Side-chain chemistry of a nanobody against Bacillus RNA polymerase

How can a binder cover exposed hydrocarbon and aromatic rings without stranding the charged and polar groups beside them, which need partners once water is displaced? That was the problem posed by a mostly helical site on our target, a sequence from Bacillus RNA polymerase that may represent a single domain.

Target sequence: MLMIFNSEEDLIIAMKKHDQDALKEVIDQYGKLILYIIHKSLSTPIEKQYVDDCYNDVFTVIWFNIDQFDNVKSGIIAAFYRYHV

Starting nanobody: EVQLLESGGGEVQPGGSLRLSCAASGFPVSTSSMSWYRQAPGKQREWVSVITSWGRIMYAESVKGRFTISRDNAKNTLYLQMSSLRAEDTAVYYCVRYIFSFGGGGGGPEYYWGQGTLVTVKP

Predicted structure:
Amino acid sequence: MLMIFNSEEDLIIAMKKHDQDALKEVIDQYGKLILYIIHKSLSTPIEKQYVDDCYNDVFTVIWFNIDQFDNVKSGIIAAFYRYHV
Amino acid sequence: EVQLLESGGGEVQPGGSLRLSCAASGFPVSTSSMSWYRQAPGKQREWVSVITSWGRIMYAESVKGRFTISRDNAKNTLYLQMSSLRAEDTAVYYCVRYIFSFGGGGGGPEYYWGQGTLVTVKP
């Protein structure tokens, strides 16, 4: 059964509990945006080989740092802020 | 084939130290997001520490300042150095590898778990 999240608050509460349906919703909503930002930063042929590693790194930070944020967007911003991209 | 083998657990007095090791095979630790979890008797598993593929490190608040995660890329091994151990640190400790992927059919991260190593802090 899919869990349906009715608000950003419900989504972030579930993310803080490491609910996999919540992570899927975050990936569905923000995955393309995150990948777009990564590709803008890793644009040369040599850099493109690190895109998957960077994607994994960003989501790991979001997943384990979400306790510090009131919404998913703030967690995403913080994950990229430390890269200065 | 992904394999994770933990070692280094044992009994220790309060205030003592232990170093846990997780020997990995089937993937490079140096480019992987990896973590330590623990599970105390009768409790849910909880994360302890994580190191990302790009070297970012995070700790659960309960272990900050006492535990240090590290990796040795030449030995393909993840470590958890535990110091100032307390009774509440008694648990089975698990080494975990995470894979997040875009565009896959799966919902959450793929988890690869070791078998665990027991840490007992005696009163």

All structures and binding effects described here were computed, and none was measured. Numbering ran sequentially along each chain, without an antibody scheme. A script made each mutant from the incumbent, the best nanobody so far, against which it was then judged.

1. Tyr98Phe + Tyr111Asn altered the binder's CDR3 loop, where Tyr98 rested on target Trp63 and Phe64, and Tyr111 grazed target Gln20 and Trp63. The pair was predicted to be neutral and was not kept. Phe98 retained only Phe64, and Asn111 had no steady partner, suggesting that neither hydroxyl was essential at this stage.

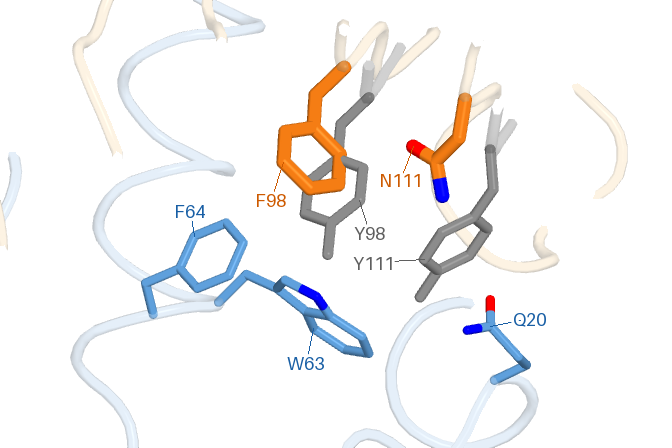
Tyr98Phe + Tyr111Asn, with old side chains in gray, new ones in orange, and target Gln20, Trp63 and Phe64 in blue. These views use one predicted model apiece and draw its polar contacts as dashes; only those that persist from model to model count as bonds in the text.

2. Ser53Arg replaced a CDR2 serine that lightly touched target Asp53 and Asp57. The mutant ranked lower. It could not be placed reliably on the target, so the reason was uncertain, but arginine may have been too bulky despite its complementary charge.

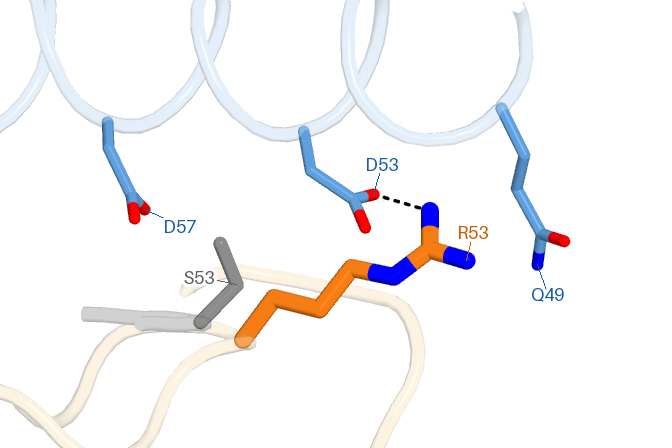
Ser53Arg with target Gln49, Asp53 and Asp57.

3. Gly107Leu added a side chain where CDR3 skimmed target Lys24 and Ile27. Predicted affinity was essentially unchanged, and the incumbent stayed. Leucine found no lasting contact and probably buried little, although binder Ser53 gained a hydrogen bond to the target's Asp57 backbone and binder Tyr111 settled against target Gln20.

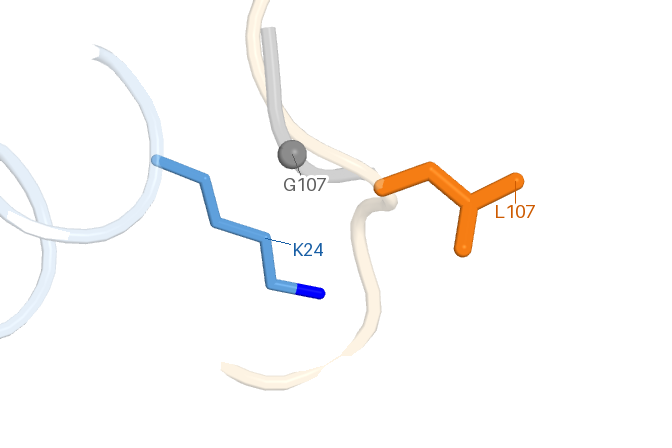
Gly107Leu with target Lys24.

4. Gly108Ala changed the neighboring glycine, which brushed target Gln20 and Leu23. This mutant ranked level with the incumbent and was set aside. Alanine held no steady contact, so its methyl group apparently added nothing useful.

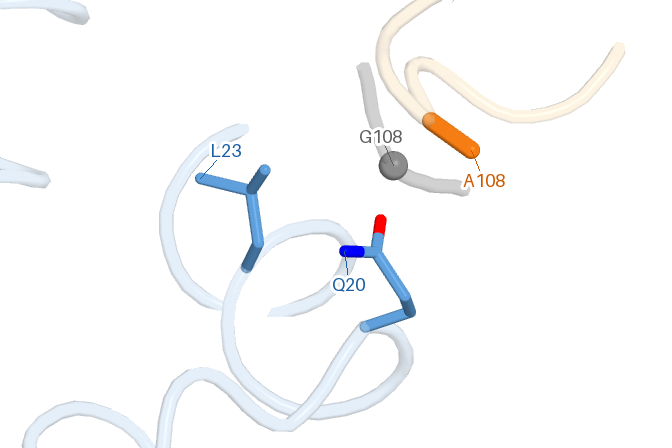
Gly108Ala with target Gln20 and Leu23.

5. Arg56Tyr + Gly107Phe paired peripheral Gly107 with a well-connected CDR2 residue. On the target, Arg56 formed a salt bridge with Asp57, lay against Val61 and Tyr83, and hydrogen-bonded to Tyr83 and the Ala79 backbone, but sat near positively charged Arg82. The predicted effect was neutral, leaving the incumbent in place. Tyr56 contacted Val61 and hydrogen-bonded to Arg82, while Phe107 remained marginal. Relief of charge repulsion may have offset the lost salt bridge.

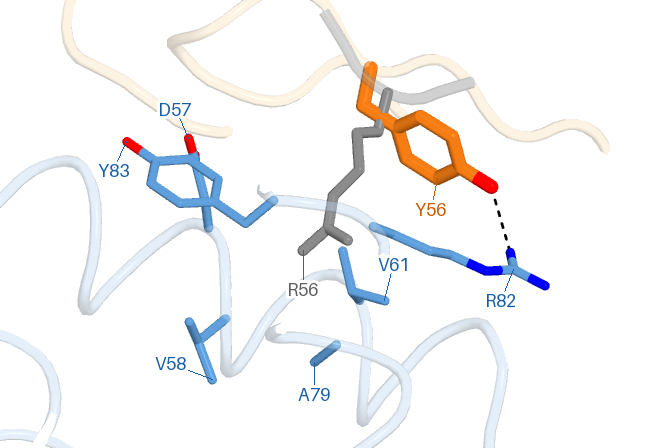
Arg56Tyr with target Asp57, Val61, Ala79, Arg82 and Tyr83.

6. Trp54Ile + Phe100Val exchanged two rings for branched side chains. In CDR2, Trp54 touched target Leu42, Cys54, Asp57 and Tyr83; in CDR3, Phe100 nestled among target Leu23, Asn56, Phe59, Thr60 and Trp63. They made backbone hydrogen bonds to Asp57 and Asn56, respectively. The mutant ranked about the same and was not adopted. Ile54 met target Asp53, Asp57 and Tyr83, while Val100 met target Ile27 and Phe59 and kept its backbone bond. Smaller hydrophobic groups apparently sufficed.

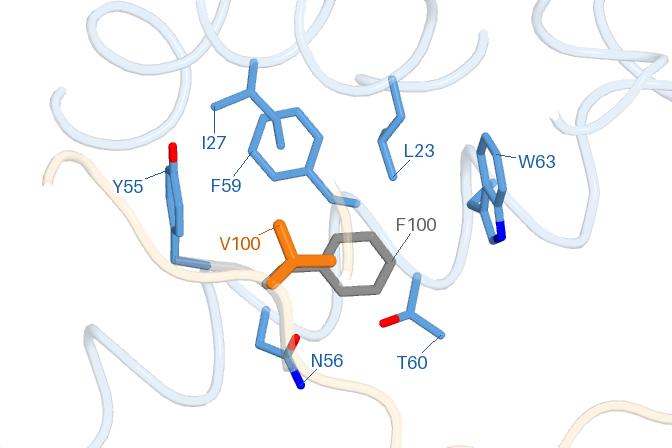
Phe100Val with target Leu23, Ile27, Asn56, Phe59 and Trp63.

7. Phe100Ala removed the ring lying among target Leu23, Phe59 and Trp63. This was predicted to destabilize the complex. No dependable binding geometry emerged, but a methyl group probably could not fill a hydrophobic space that valine had still partly occupied.

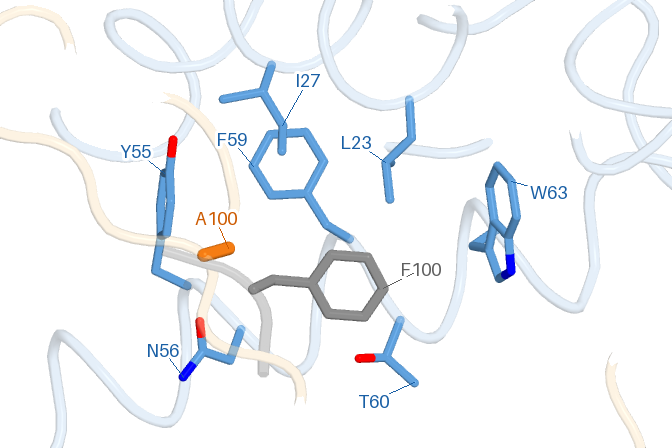
Phe100Ala with target Leu23, Phe59 and Trp63.

8. Thr31Val + Gly108Pro changed a CDR1 threonine grazing target Asp53 and the glycine near target Gln20 and Leu23. The result was a predicted loss, with no trustworthy model of the contacts. Proline may have constrained CDR3, or valine may have suited the acidic neighbor poorly.

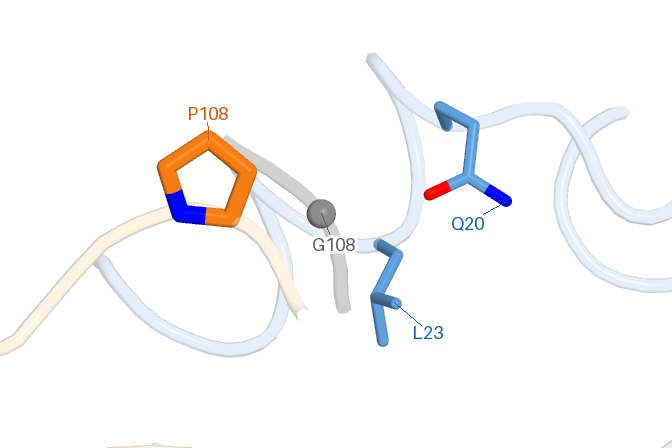
Gly108Pro with target Gln20 and Leu23.

9. Val50Phe + Gly107Asp enlarged a CDR2 valine resting on target Phe64 and put a charge near target Lys24 and Ile27. Together they were expected to reduce affinity. The nanobody's position was unresolved; crowding at Phe64 was plausible, though the aspartate could also have contributed.

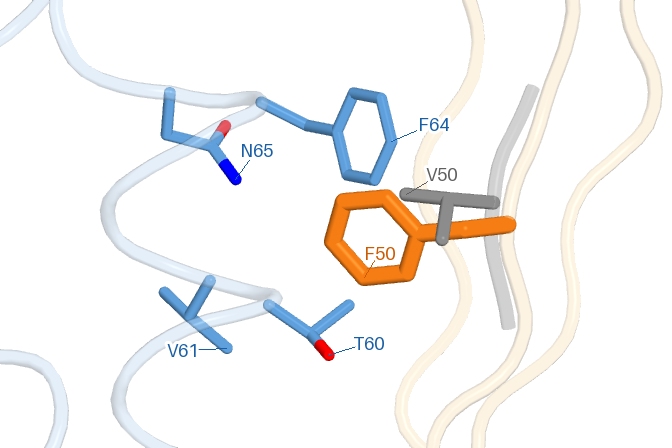
Val50Phe with target Thr60, Val61, Phe64 and Asn65.

10. Phe100Asn + Gly107Asn put amides in place of the ring against target Phe59 and Trp63 and the glycine beside target Lys24. The combination was predicted to be deleterious and gave no reliable arrangement. Given the alanine result, lost hydrophobic contact at binder position 100 seemed the likelier cause.

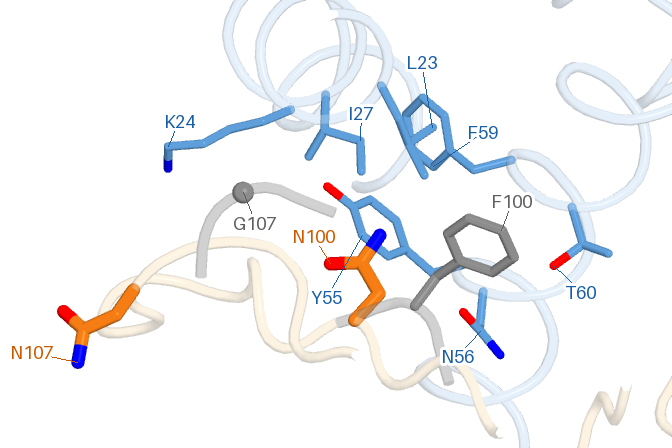
Phe100Asn + Gly107Asn with target Leu23, Lys24, Ile27 and Phe59.

11. Val50Ile + Arg56Lys made conservative replacements at the valine on target Phe64 and the arginine paired with target Asp57. The mutant ranked lower, and its contacts could not be assigned. Lysine preserved the charge but may have missed arginine's spread of hydrogen bonds; alternatively, isoleucine may have crowded Phe64.

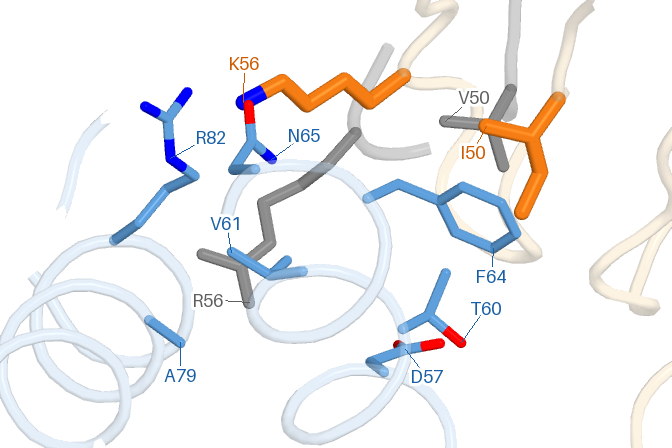
Val50Ile + Arg56Lys with target Asp57, Val61, Phe64 and Ala79.

12. Ile99Asn + Phe102Gln changed CDR3 where Ile99 skimmed target Asn56 and Phe102 lay across target Gly31, Lys32, Leu35 and Tyr55. Neither gain nor loss was predicted, so the incumbent remained. Asn99 stayed marginal and Gln102 had no stable partner. New contacts elsewhere perhaps compensated, including those of binder Phe100 and Pro109 with target Ile27.

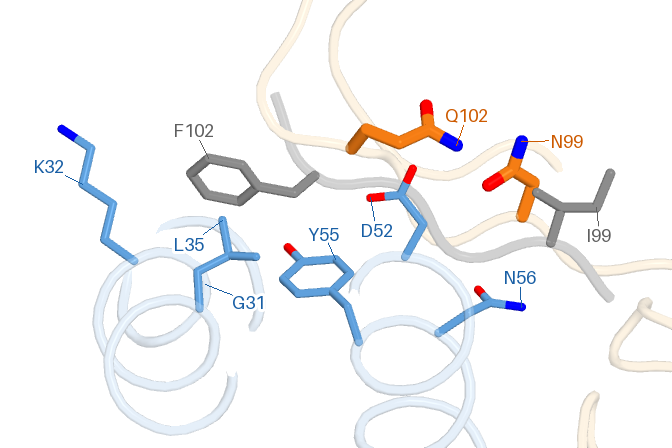
Ile99Asn + Phe102Gln with target Gly31, Lys32, Leu35, Tyr55 and Asn56.

13. Trp54Arg + Pro109Val replaced the tryptophan against target Leu42, Cys54, Asp57 and Tyr83 and a CDR3 proline on target Leu23. The pair was predicted to stabilize the complex greatly, and this mutant became the incumbent. Arg54 kept only the backbone bond to Asp57, and Val109 still touched Leu23. Binder Tyr98 gained a backbone hydrogen bond to target Asn56, and binder Tyr111 a hydrogen bond to target Trp63. These contacts hardly explained so large a change. Positive charge near the target's aspartates or a less constrained CDR3 might have helped, but neither replacement was tested alone.

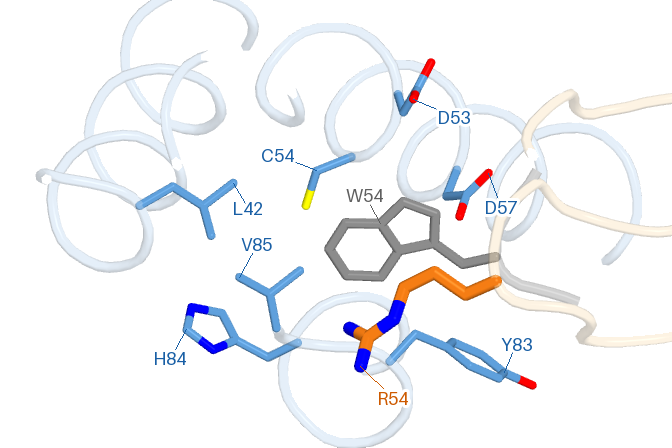
Trp54Arg with target Leu42, Asp53, Cys54, Asp57 and Tyr83.

14. Val50Phe + Phe100Lys altered the valine on target Phe64 and the ring among target Leu23, Phe59 and Trp63. A large predicted loss followed, without a credible bound structure. Burying lysine's charge would probably have been costly, and Phe50 may have added crowding.

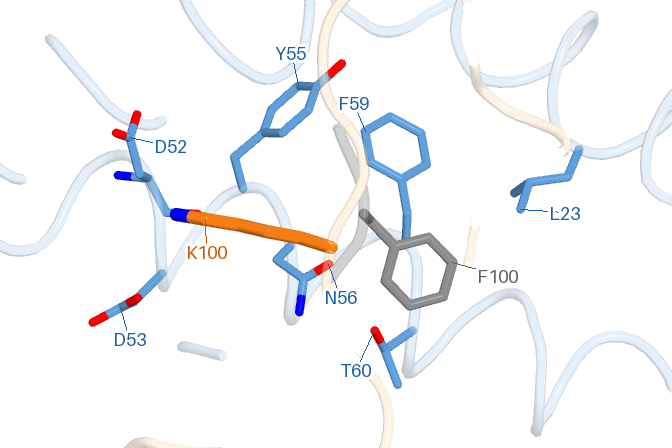
Phe100Lys with target Leu23, Tyr55, Asn56 and Phe59.

15. Gly108Ser changed a glycine now brushing target Leu23 and Ile27. It was expected to reduce affinity. Serine only grazed Ile27, but its neighbors rearranged: binder Phe100 gained target Ile27 while losing Thr60 and Trp63, and binder Tyr98 lost its backbone bond to target Asn56. Since alanine had been tolerated earlier, the cost may have been specific to serine or to the loop containing Val109.

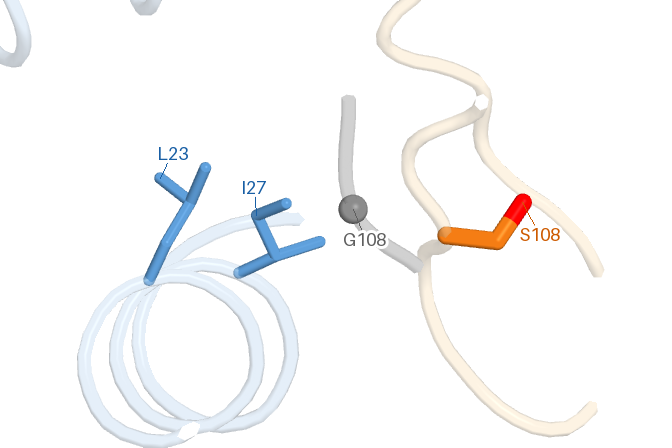
Gly108Ser with target Leu23 and Ile27.

16. Phe100Tyr + Val109Pro added a hydroxyl to the ring against target Phe59 and Trp63 and restored proline where valine touched target Leu23. This mutant ranked far lower, and its placement was uncertain. The hydroxyl may have fitted the hydrophobic surroundings badly, or proline may have undone the earlier gain.

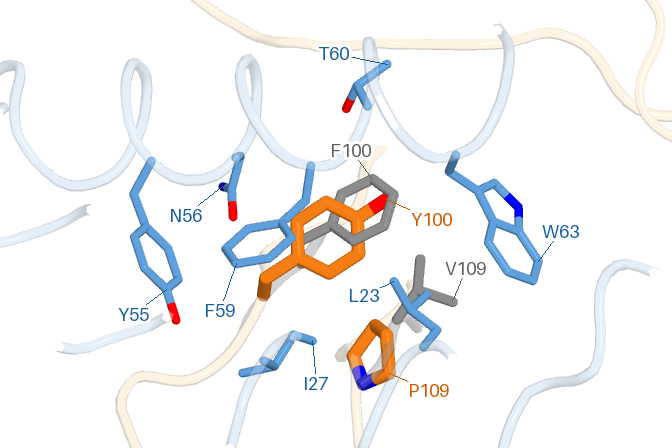
Phe100Tyr + Val109Pro with target Leu23, Ile27, Phe59 and Trp63.

17. Val50Leu + Phe100Gln changed the valine contacting target Phe64 and the ring contacting target Leu23, Phe59 and Trp63. The pair was predicted to be strongly deleterious. No convincing complex emerged, but the result echoed other mutants with a polar residue at binder position 100 or a larger one at 50.

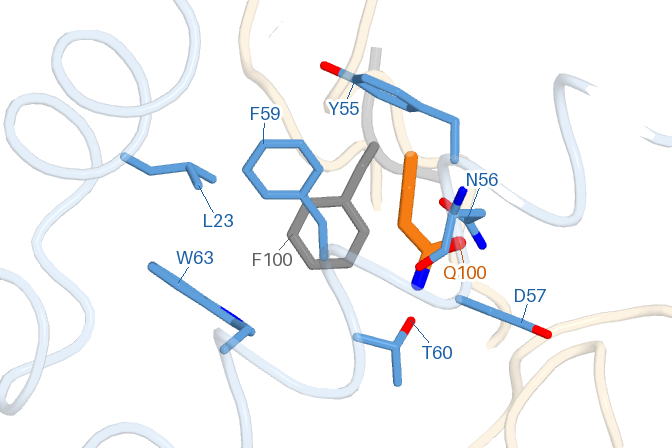
Phe100Gln, laid onto the earlier design's pose, with target Leu23, Phe59 and Trp63.

18. Phe102Tyr added a hydroxyl to the ring lying across target Gly31, Lys32, Leu35 and Tyr55. It was expected to enhance affinity and was carried forward. Tyr102 kept Leu35 and Tyr55 and hydrogen-bonded to target Asp52, while binder Val109 gained a backbone bond to target Gln20. The ring probably held its donor against the carboxylate in a way that flexible glutamine had not.

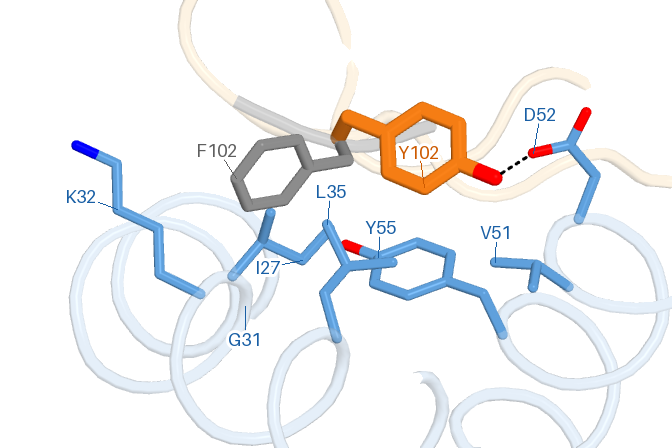
Phe102Tyr with target Leu35, Asp52 and Tyr55.

19. Thr52Ser + Ser101Thr removed a methyl from CDR2, where Thr52 now simply rested on target Asp57, and added one in CDR3, where Ser101 made a backbone hydrogen bond to target Tyr55. The pair was predicted to be beneficial and was kept. Ser52 hydrogen-bonded to Asp57, and Thr101 preserved the backbone bond. Binder Ser53 traded its bond with target Asp57 for one with Asp53, and binder Arg54 settled against target Asp53 and Cys54, although binder Ser33 and Tyr37 each lost an interaction. CDR2 may have fitted the acidic patch better, but the credit could not be divided.

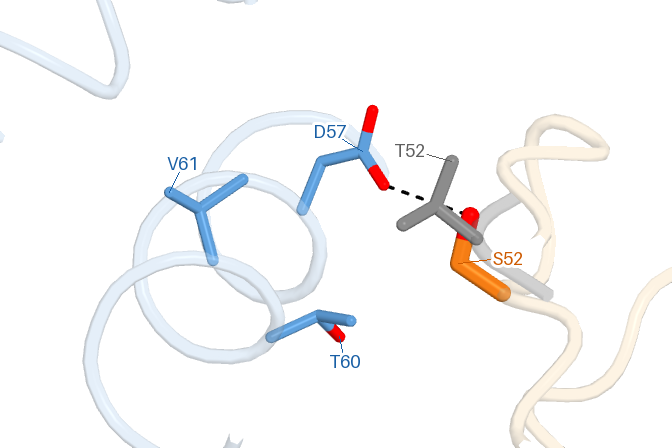
Thr52Ser with target Asp57, Thr60 and Val61.

The best design overall carried Thr52Ser + Trp54Arg + Ser101Thr + Phe102Tyr + Pro109Val. It ranked far higher than the start, with a confidently predicted interface.

Final nanobody: EVQLLESGGGEVQPGGSLRLSCAASGFPVSTSSMSWYRQAPGKQREWVSVISSRGRIMYAESVKGRFTISRDNAKNTLYLQMSSLRAEDTAVYYCVRYIFTYGGGGGGVEYYWGQGTLVTVKP

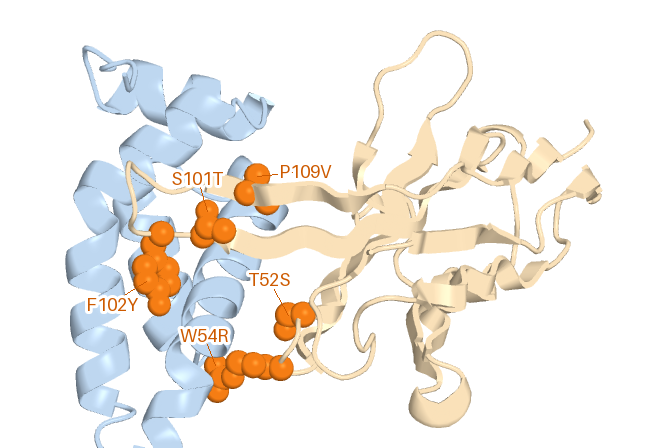
The whole final complex, with the target pale blue, the binder pale orange and side chains differing from the start as orange spheres.

What, then, did this target want? The predictions favored hydrophobic cover for its nonpolar surface: binder Trp47, Val50, Met58 and Tyr98 around target Phe64, binder Phe100 among target Leu23, Phe59 and Trp63, and binder Val109 on that same leucine. For the acidic surface they favored donors and positive charge: binder Ser52 and Ser53 bonded to target Asp57 and Asp53, binder Arg54 and Arg56 both formed salt bridges with Asp57 in the final model, and binder Tyr102 reached target Asp52. That tyrosine was the only gain traced to a single replacement.

On the binder, the predictions disfavored alanine at 100, arginine at 53 and serine at 108. Polar or charged residues at 100 and larger residues at 50 also accompanied losses, though always alongside another replacement. The pattern they favored was to keep position 50 compact and position 100 substantially hydrophobic, and to offer the neighboring aspartates well-placed hydrogen-bond donors.